The target is ribonuclease P protein component 1 from Thermoprotei.

Target sequence: MKRRGSNLRYHEILGLPVRVISSIDPGIEGVEGIVVNETMKTIEIRVGEREVVTFKSGTRYRFKIPETGEVVDIDGDMLLGRPEDRVRMVLKKR

Starting antibody Fv, numbered sequentially along each chain: VH: QVQLQQPGAELVKPGASVKLSCKASGYTFNYFLINWVKQRPGQGLEWIGNIKPYNGKIHYNEKFKNKATLTVDTSSSTAYMQLSSLTSDDSAVYYCANIAGSSVYWGQGTLVTVSA VL: DIVMTQAAPSVPVTPGESVSISCRSSKSLTHPDGITLLYWFLQRPGQSPQLLIYRGSNRASGVPDRFSGSGSGTAFTLRISRVEAEDVGVYYCLQTLQYPMTFGAGTKLELK

The two are predicted to dock like this:
């Protein structure tokens, strides 16, 4: 299945360009870089030589999909769990 | 390597102003807030405020809003804090810091000494 | 303003012992989504503060596993097992849930 904006939550997000649009953690708002790691609850963003662990809950992310050029805004709550577990949740839409 | 560089010391007279610098290197300046923190000798840490470099938005601790003025110069990746109408109560170490979840860096601090 | 209280100004310890440092907040630091906006810092003598724990319980990179953070709501604990001489310094909690951001008054860890 090709990675697109409409199905991004079913794919690994590793290596995607990302920006933190908003967060309940004020210190991470505006952080922009590349996803270098993901856990059940976190997304780690590399910003040059600096790495920032962000918590998915309470954070809204903007991803860029290189294959399509799409920009996708996703609430981190929708990305909770591992990529493989999110695929199993394809029928749960909210 | 991420660094927040601050001058080590400033000696100033009562009633004067001082402008403290915090020069960032090793990261993209616009992506991280600059926090300012006061520590009087032998005392605890006190948050003064922060500034978002990419839009200049500032939050002040109300206690300091008539004492401190925060600015940035994005072309030089430098944050500034001006302290006005200095008294002996302003003698302290002043830190700048990024406090971004897992990613936290502190400057070395500037010792401001207010003496006649 | 959220008041952060570290009730013990100092804690004497013998190397090898375990110790707990408490921090309390006047308002819950746990967002409804379950996120806790609390940091722990260590300031060693003559140094800038350094991060130990972020988001209540997450160890920062390079911090030994003998440091652990716990708690939720308004009550938080930093535990240090097998204290070493290099752990001497002042420990501060910081809340970032609400402006102004506020520190606790600090707890000094001292060797007996």
């Amino acid at each position: 299945m090709k990675r697109r904006g409409s199905n991004l939550r079913y794919h690994e997000i590793l290596g995607l360009p990302v920006r933190v649009i908003s967060s309940i953690d004020p210190g991470i708002e505006g952080v922009e870089g590349i996803v270098v790691n993901e856990t059940m609850k976190t997304i780690e963003i590399r910003v040059g030589e600096r790495e920032v662990v962000t918590f998915k809950s309470g954070t809204r992310y903007r991803f860029k999909i290189p294959e399509t050029g799409e920009v996708v805004d996703i609430d981190g709550d929708m990305l909770l769990g591992r990529p493989e577990d999110r695929v199993r949740m394809v029928l749960k839409k909210r | 390597q991420v660094q927040l560089q601050q001058p080590g010391a400033e000696l100033v007279k009562p009633g004067a102003s001082v402008k403290l610098s915090c020069k960032a290197s090793g990261y993209t300046f616009n992506y991280f807030l600059i926090n300012w923190v006061k520590q009087r000798p032998g005392q605890g840490l006190e948050w003064i405020g922060n500034i978002k470099p990419y839009n200049g938005k500032i939050h002040y601790n109300e206690k300091f809003k008539n004492k401190a003025t925060l600015t940035v110069d994005t072309s030089s990746s430098t944050a500034y804090m001006q302290l006005s109408s200095l008294t002996s109560d302003d003698s302290a170490v002043y830190y700048c810091a990024n406090i971004a979840g897992s990613s936290v860096y502190w400057g070395q601090g500037t010792l401001v000494t207010v003496s006649a | 303003d959220i008041v952060m209280t570290q009730a013990a100004p100092s804690v004497p310890v013998t190397p090898g012992e375990s110790v707990s440092i408490s921090c309390r907040s006047s308002k819950s630091l746990t967002h409804p989504d379950g996120i806790t906006l609390l940091y722990w810092f260590l300031q060693r003598p003559g140094q800038s503060p350094q991060l130990l724990i972020y988001r209540g319980s997450n160890r920062a990179s390079g911090v030994p596993d003998r440091f652990s953070g716990s708690g939720s709501g308004t009550a938080f604990t930093l535990r240090i097992s097998r204290v070493e001489a290099e752990d001497v310094g002042v420990y501060y909690c910081l809340q970032t849930l609400q402006y102004p951001m506020t520190f606790g008054a600090g707890t000094k860890l001292e060797l007996k």

All structures and binding outcomes here are computed predictions, not experimental measurements.

Round 1 makes VH S103D + VL T36I and is expected to hurt binding. In the template, the best design so far, VH Ser103 in CDR-H3 hydrogen-bonds to target Arg50 and lies against Val52, while VL Thr36 has no stable contact. Aspartate could in principle pair with arginine, but the variant cannot be placed reliably, and neither edit can be singled out.

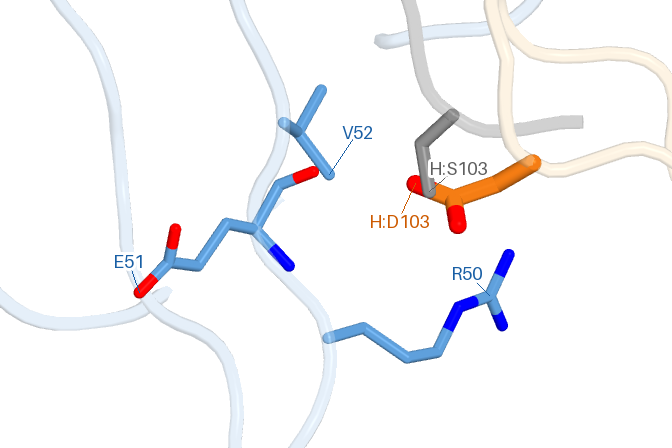
VH S103D beside target Arg50, Glu51 and Val52, with the old side chain gray, the new one orange and target residues blue. Only one of the repeated predictions is pictured each time, with dashes for its possible hydrogen bonds; the text follows the consensus of the predictions, so the two can differ.

In round 2, VH V104E + VL H31M is expected to hurt. VH Val104 only grazes target Arg50, and VL His31 in CDR-L1 rests on target Ile24. The variant's binding mode is uncertain, so the contacts cannot show whether the added charge or the lost ring matters.

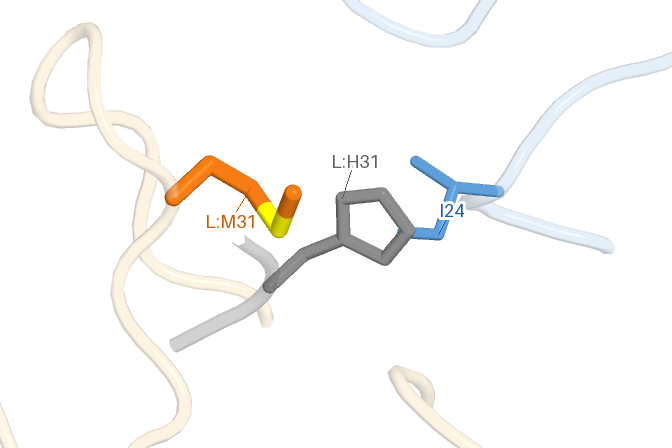
VL H31M beside target Ile24.

VH S103T + VL Y54I, in round 3, is also expected to hurt, leaving no dependable model of the complex. Threonine keeps the hydroxyl that bonds to target Arg50, but its methyl group may crowd the site. The framework edit is another possible cause, although VL Tyr54 only brushes target Val53 and Phe55.

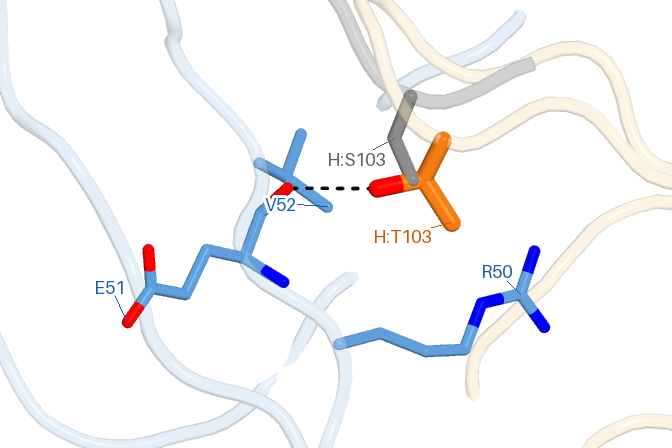
VH S103T beside target Arg50, Glu51 and Val52.

Round 4 tests VH F32P alone, and it is expected to hurt. VH Phe32 in CDR-H1 sits against target Val31, Val47, Arg50 and Val52, all on strands. With proline, no convincing placement emerges, probably because it cannot cover this largely nonpolar patch and constrains the loop.

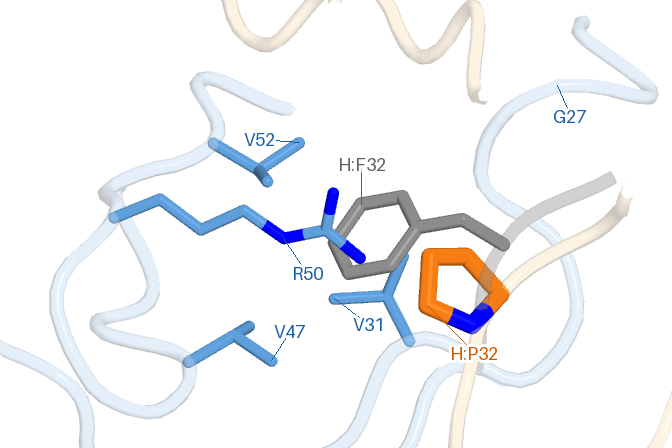
VH F32P among target Gly27, Val31, Val47, Arg50 and Val52.

For round 5, VH Y31W + VH S103A is expected to hurt, and its geometry is unresolved. VH Tyr31 hydrogen-bonds to target Glu32 and touches Val47, where tryptophan may be too bulky. Alanine, meanwhile, removes the hydroxyl that bonds to target Arg50. Every replacement of VH Ser103 has fared worse, though always alongside another edit.

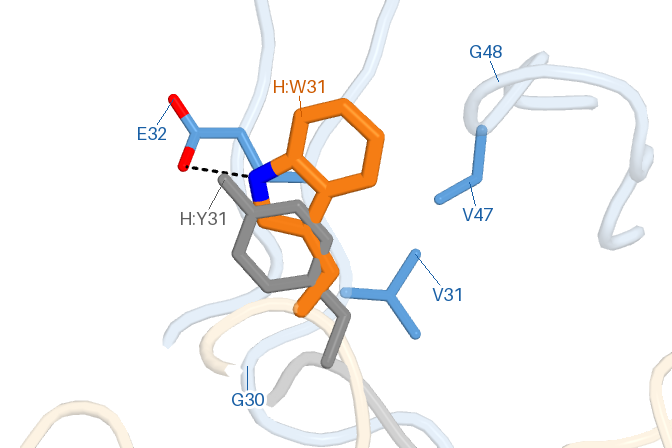
VH Y31W near target Gly30, Val31, Glu32, Val47 and Gly48.

Round 6 pairs VH S102E + VL L37F, which is expected to hurt. VH Ser102 hydrogen-bonds to the backbone of target Val53, and VL Leu37 meets the target loop at Ile24 and Asp25. Either larger side chain might fit poorly, but the model is too uncertain to tell.

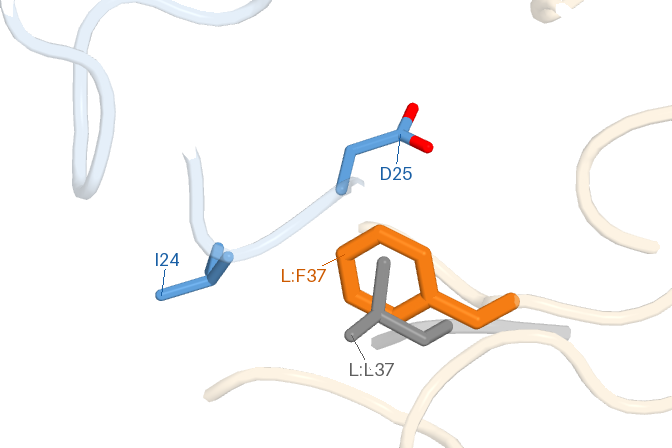
VL L37F beside target Ile24 and Asp25.

With VH S102W + VH Y105E, round 7 is expected to hurt and gives no trustworthy arrangement. Tryptophan puts a large ring where serine bonds to the backbone of target Val53, and glutamate replaces a ring lying against target Arg50. An opposite charge may be no substitute for that ring, although the effects are not separated.

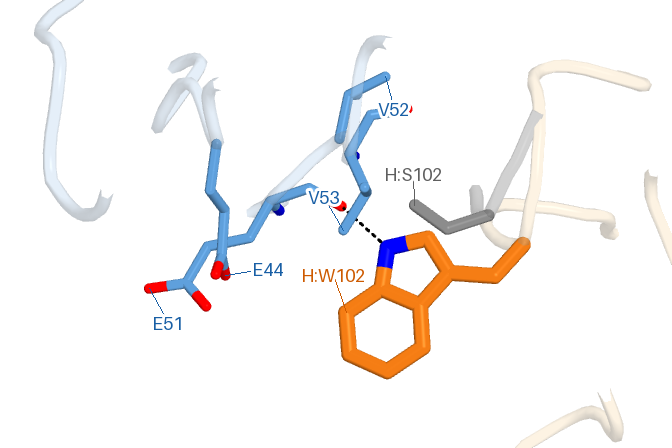
VH S102W near target Glu44, Glu51, Val52 and Val53.

Round 8 makes VL L37I, which is expected to help and enters the template. Isoleucine keeps leucine's contacts with target Ile24 and Asp25. Nearby, VL Tyr39 and VL Thr96 gain hydrogen bonds to Asp25, and VL Ile35 meets target Phe55, while VH Tyr31 loses its hydrogen bond to target Glu32. Branching closer to the backbone may let VL settle better around the target loop.

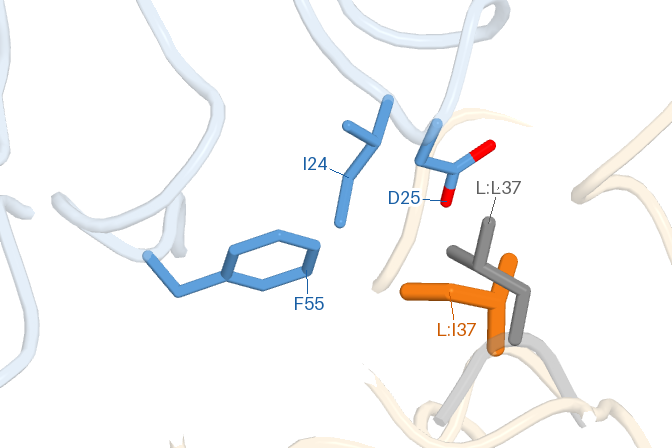
VL L37I beside target Ile24, Asp25 and Phe55.

In round 9, VH K52L + VH S102N is expected to help, and both edits carry forward. In CDR-H2, leucine trades lysine's salt bridge with target Glu29 for contact with Gly30. Asparagine keeps the bond to the backbone of target Val53 and adds one to that of Glu51, suggesting that a compact amide suits this strand. VH Tyr54 also reaches target Arg19, and VL Arg55 bonds to the Val53 backbone. The credit cannot be divided between the edits.

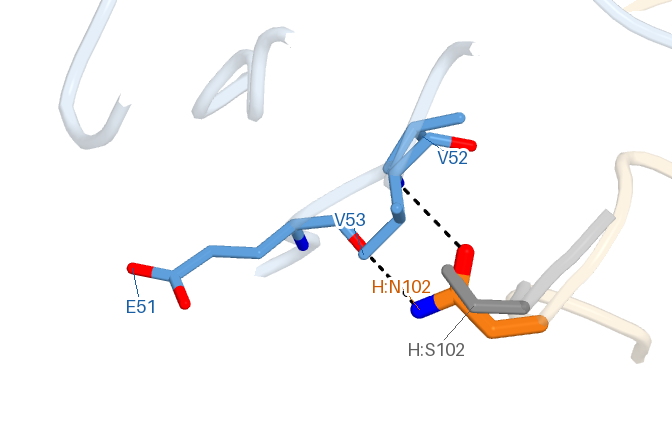
VH S102N beside target Glu51, Val52 and Val53.

VH N98M + VL I35V, in round 10, is expected to hurt substantially. VH Asn98 in CDR-H3 hydrogen-bonds to target Arg50, a role methionine is poorly suited to fill. Valine shortens the side chain touching target Phe55. Either change could contribute, and the variant has no reliable placement of its own.

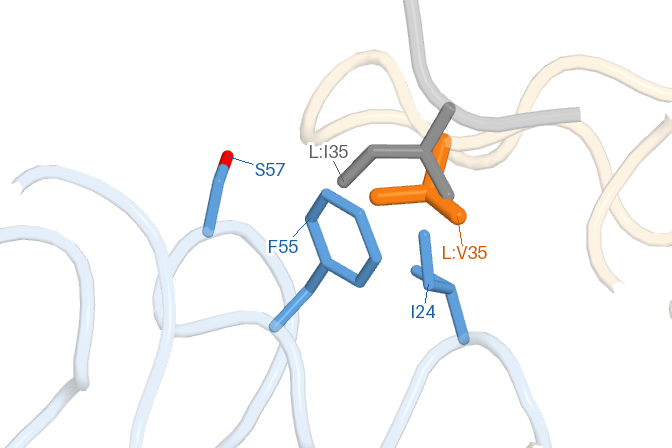
VL I35V, laid onto the template's pose, near target Ile24, Phe55 and Ser57.

Round 11 introduces VH Y31F + VL L97I, which is expected to help and becomes the template. Phenylalanine keeps the contacts with target Glu32 and Val47 and the backbone-to-backbone hydrogen bond with Val31. The tyrosine hydroxyl, no longer bonded to Glu32, appears dispensable. In CDR-L3, isoleucine still skims target Ile24 but loses a faint contact with Pro26. These small differences do not explain the gain.

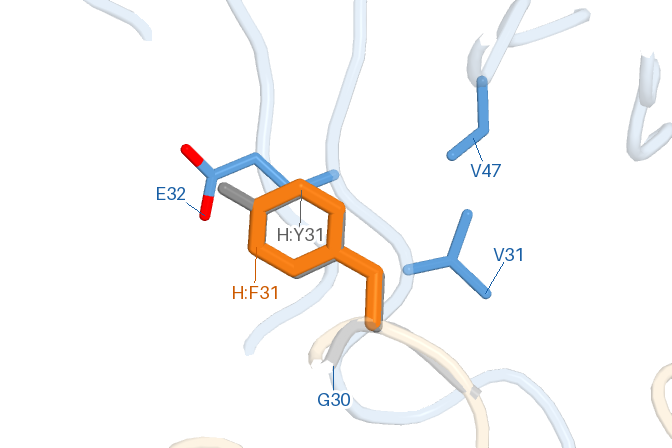
VH Y31F near target Gly30, Val31, Glu32 and Val47.

VL M101F, in round 12, is expected to make little difference and is not kept. The CDR-L3 methionine lightly touches target Pro26 and Gly27, whereas phenylalanine sits firmly on Pro26. The closer contact with this helical segment brings no evident benefit.

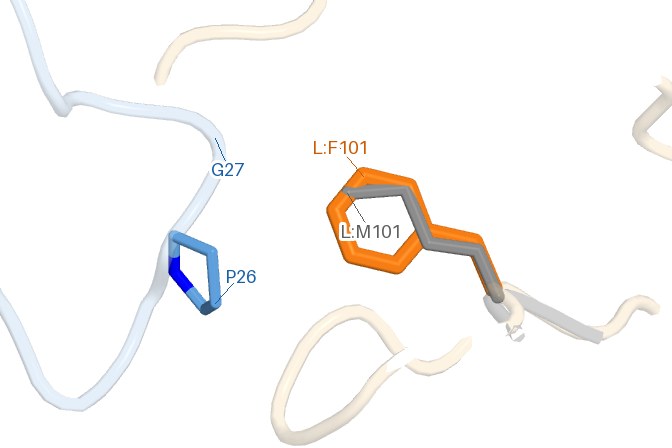
VL M101F beside target Pro26 and Gly27.

Round 13 makes VH Y54D, which is expected to help and joins the template. The CDR-H2 tyrosine lies against target Arg19 and hydrogen-bonds to it, while aspartate forms a salt bridge with it. This charge pairing probably outweighs any repulsion from nearby target Glu32.

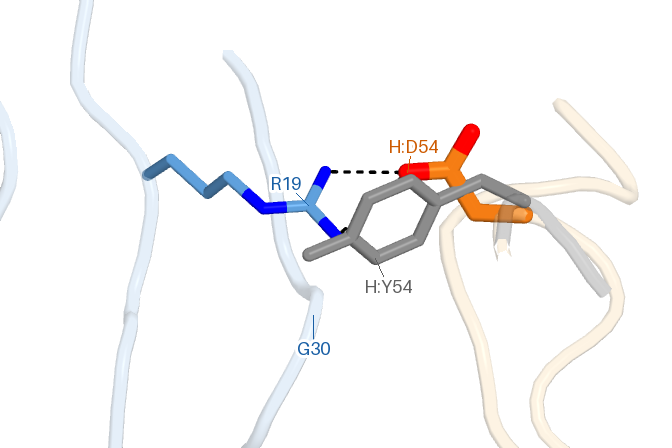
VH Y54D near target Arg19 and Gly30.

In round 14, VH Y27L is expected to be roughly neutral, so the template stands. The CDR-H1 tyrosine rests on target Arg50, and leucine makes no lasting contact. New contacts from VH Thr28 to target Val47 and from VH Phe31 to target Val31 may offset the loss.

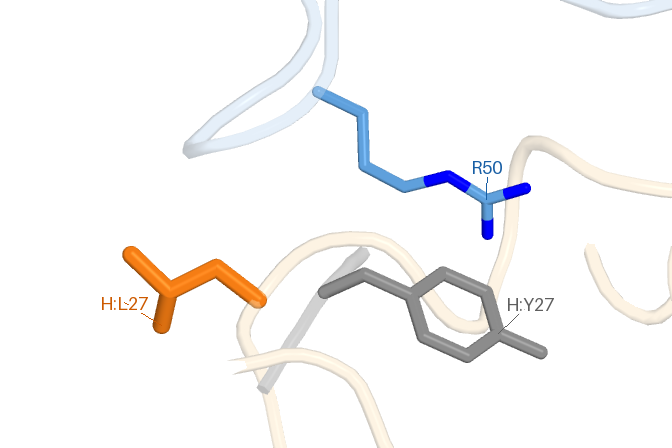
VH Y27L near target Arg50.

Round 15 tries VH Y27L + VH T28I, which is expected to change little and is not adopted. Leucine just reaches target Arg50, and VH Phe31 again meets target Val31. Isoleucine turns threonine's glancing contact with target Val47 into fuller contact with Val47 and Gly48. Since VH Y27L alone is also neutral, this extra nonpolar surface seems to add little.

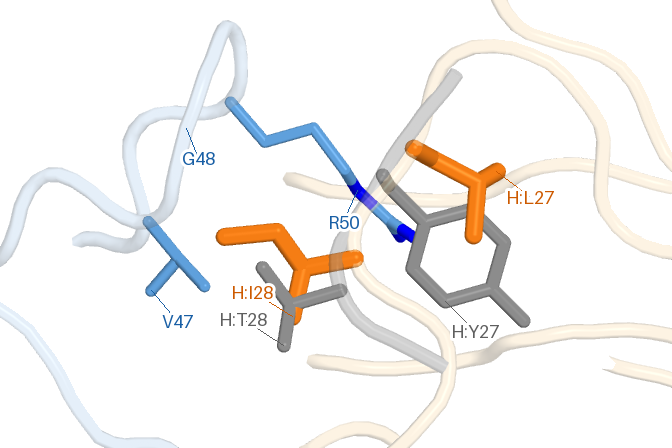
VH Y27L + VH T28I near target Val47, Gly48 and Arg50.

For round 16, VH L33Q + VL Y39E is expected to hurt considerably. In CDR-H1, glutamine keeps leucine's contact with target Gly27 and adds hydrogen bonds to the backbone of Pro26 and Glu29. In CDR-L1, glutamate loses tyrosine's hydrogen bond to target Asp25, which now forms a salt bridge with VL Arg55. VH Tyr27, VH Phe31 and VH Leu52 lose interactions with target Arg50, Val31 and Gly30, respectively. Replacing a donor to Asp25 with a like charge plausibly unsettles the interface, although neither edit is tested alone.

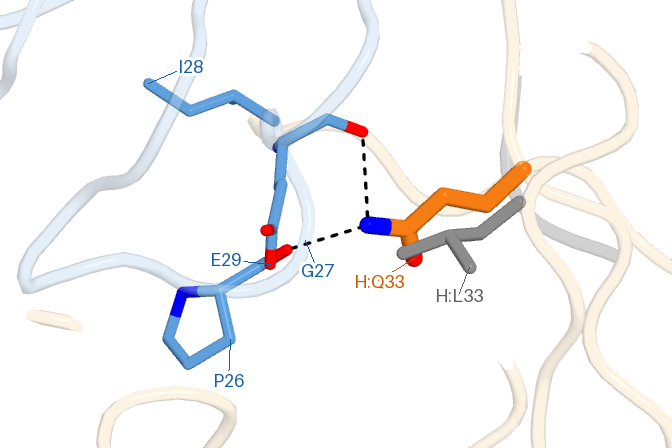
VH L33Q near target Pro26, Gly27, Ile28 and Glu29.

The best design is the template from round 13, carrying VH Y31F + K52L + Y54D + S102N and VL L37I + L97I. It is predicted to bind far better than the start, with a confidently modelled interface.

Final sequence: VH: QVQLQQPGAELVKPGASVKLSCKASGYTFNFFLINWVKQRPGQGLEWIGNILPDNGKIHYNEKFKNKATLTVDTSSSTAYMQLSSLTSDDSAVYYCANIAGNSVYWGQGTLVTVSA VL: DIVMTQAAPSVPVTPGESVSISCRSSKSLTHPDGITILYWFLQRPGQSPQLLIYRGSNRASGVPDRFSGSGSGTAFTLRISRVEAEDVGVYYCLQTIQYPMTFGAGTKLELK

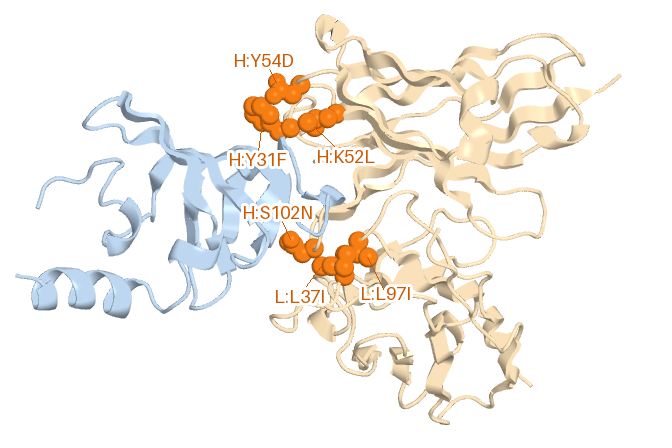
The final complex, with the target pale blue, the binder pale orange and side chains that differ from the start as orange spheres.

The predictions favor a binder that surrounds target Arg50 with neutral polar groups, VH Asn98 and VH Ser103, and rings such as VH Tyr105. The neighboring target valines suit the aromatic VH Phe31 and VH Phe32. The target backbone from Glu51 to Val53 takes hydrogen bonds from a compact amide, VH Asn102, supported by VL Arg55, while target Arg19 favors an acidic partner, VH Asp54. Target Ile24 and Phe55 suit branched aliphatic side chains at VL 35 and VL 37, and target Asp25 suits the hydroxyl donors VL Tyr39 and VL Thr96.

The predictions argue against proline at VH 32. Less firmly, because these edits come in pairs, they disfavor removing the hydrogen bonds to target Arg50, placing an acid at VL 39, putting acids at VH 102 through 105, and adding bulkier rings at VH 31, VH 102 or VL 37. Extra nonpolar contact at VH 28 or VL 101 is expected to offer little.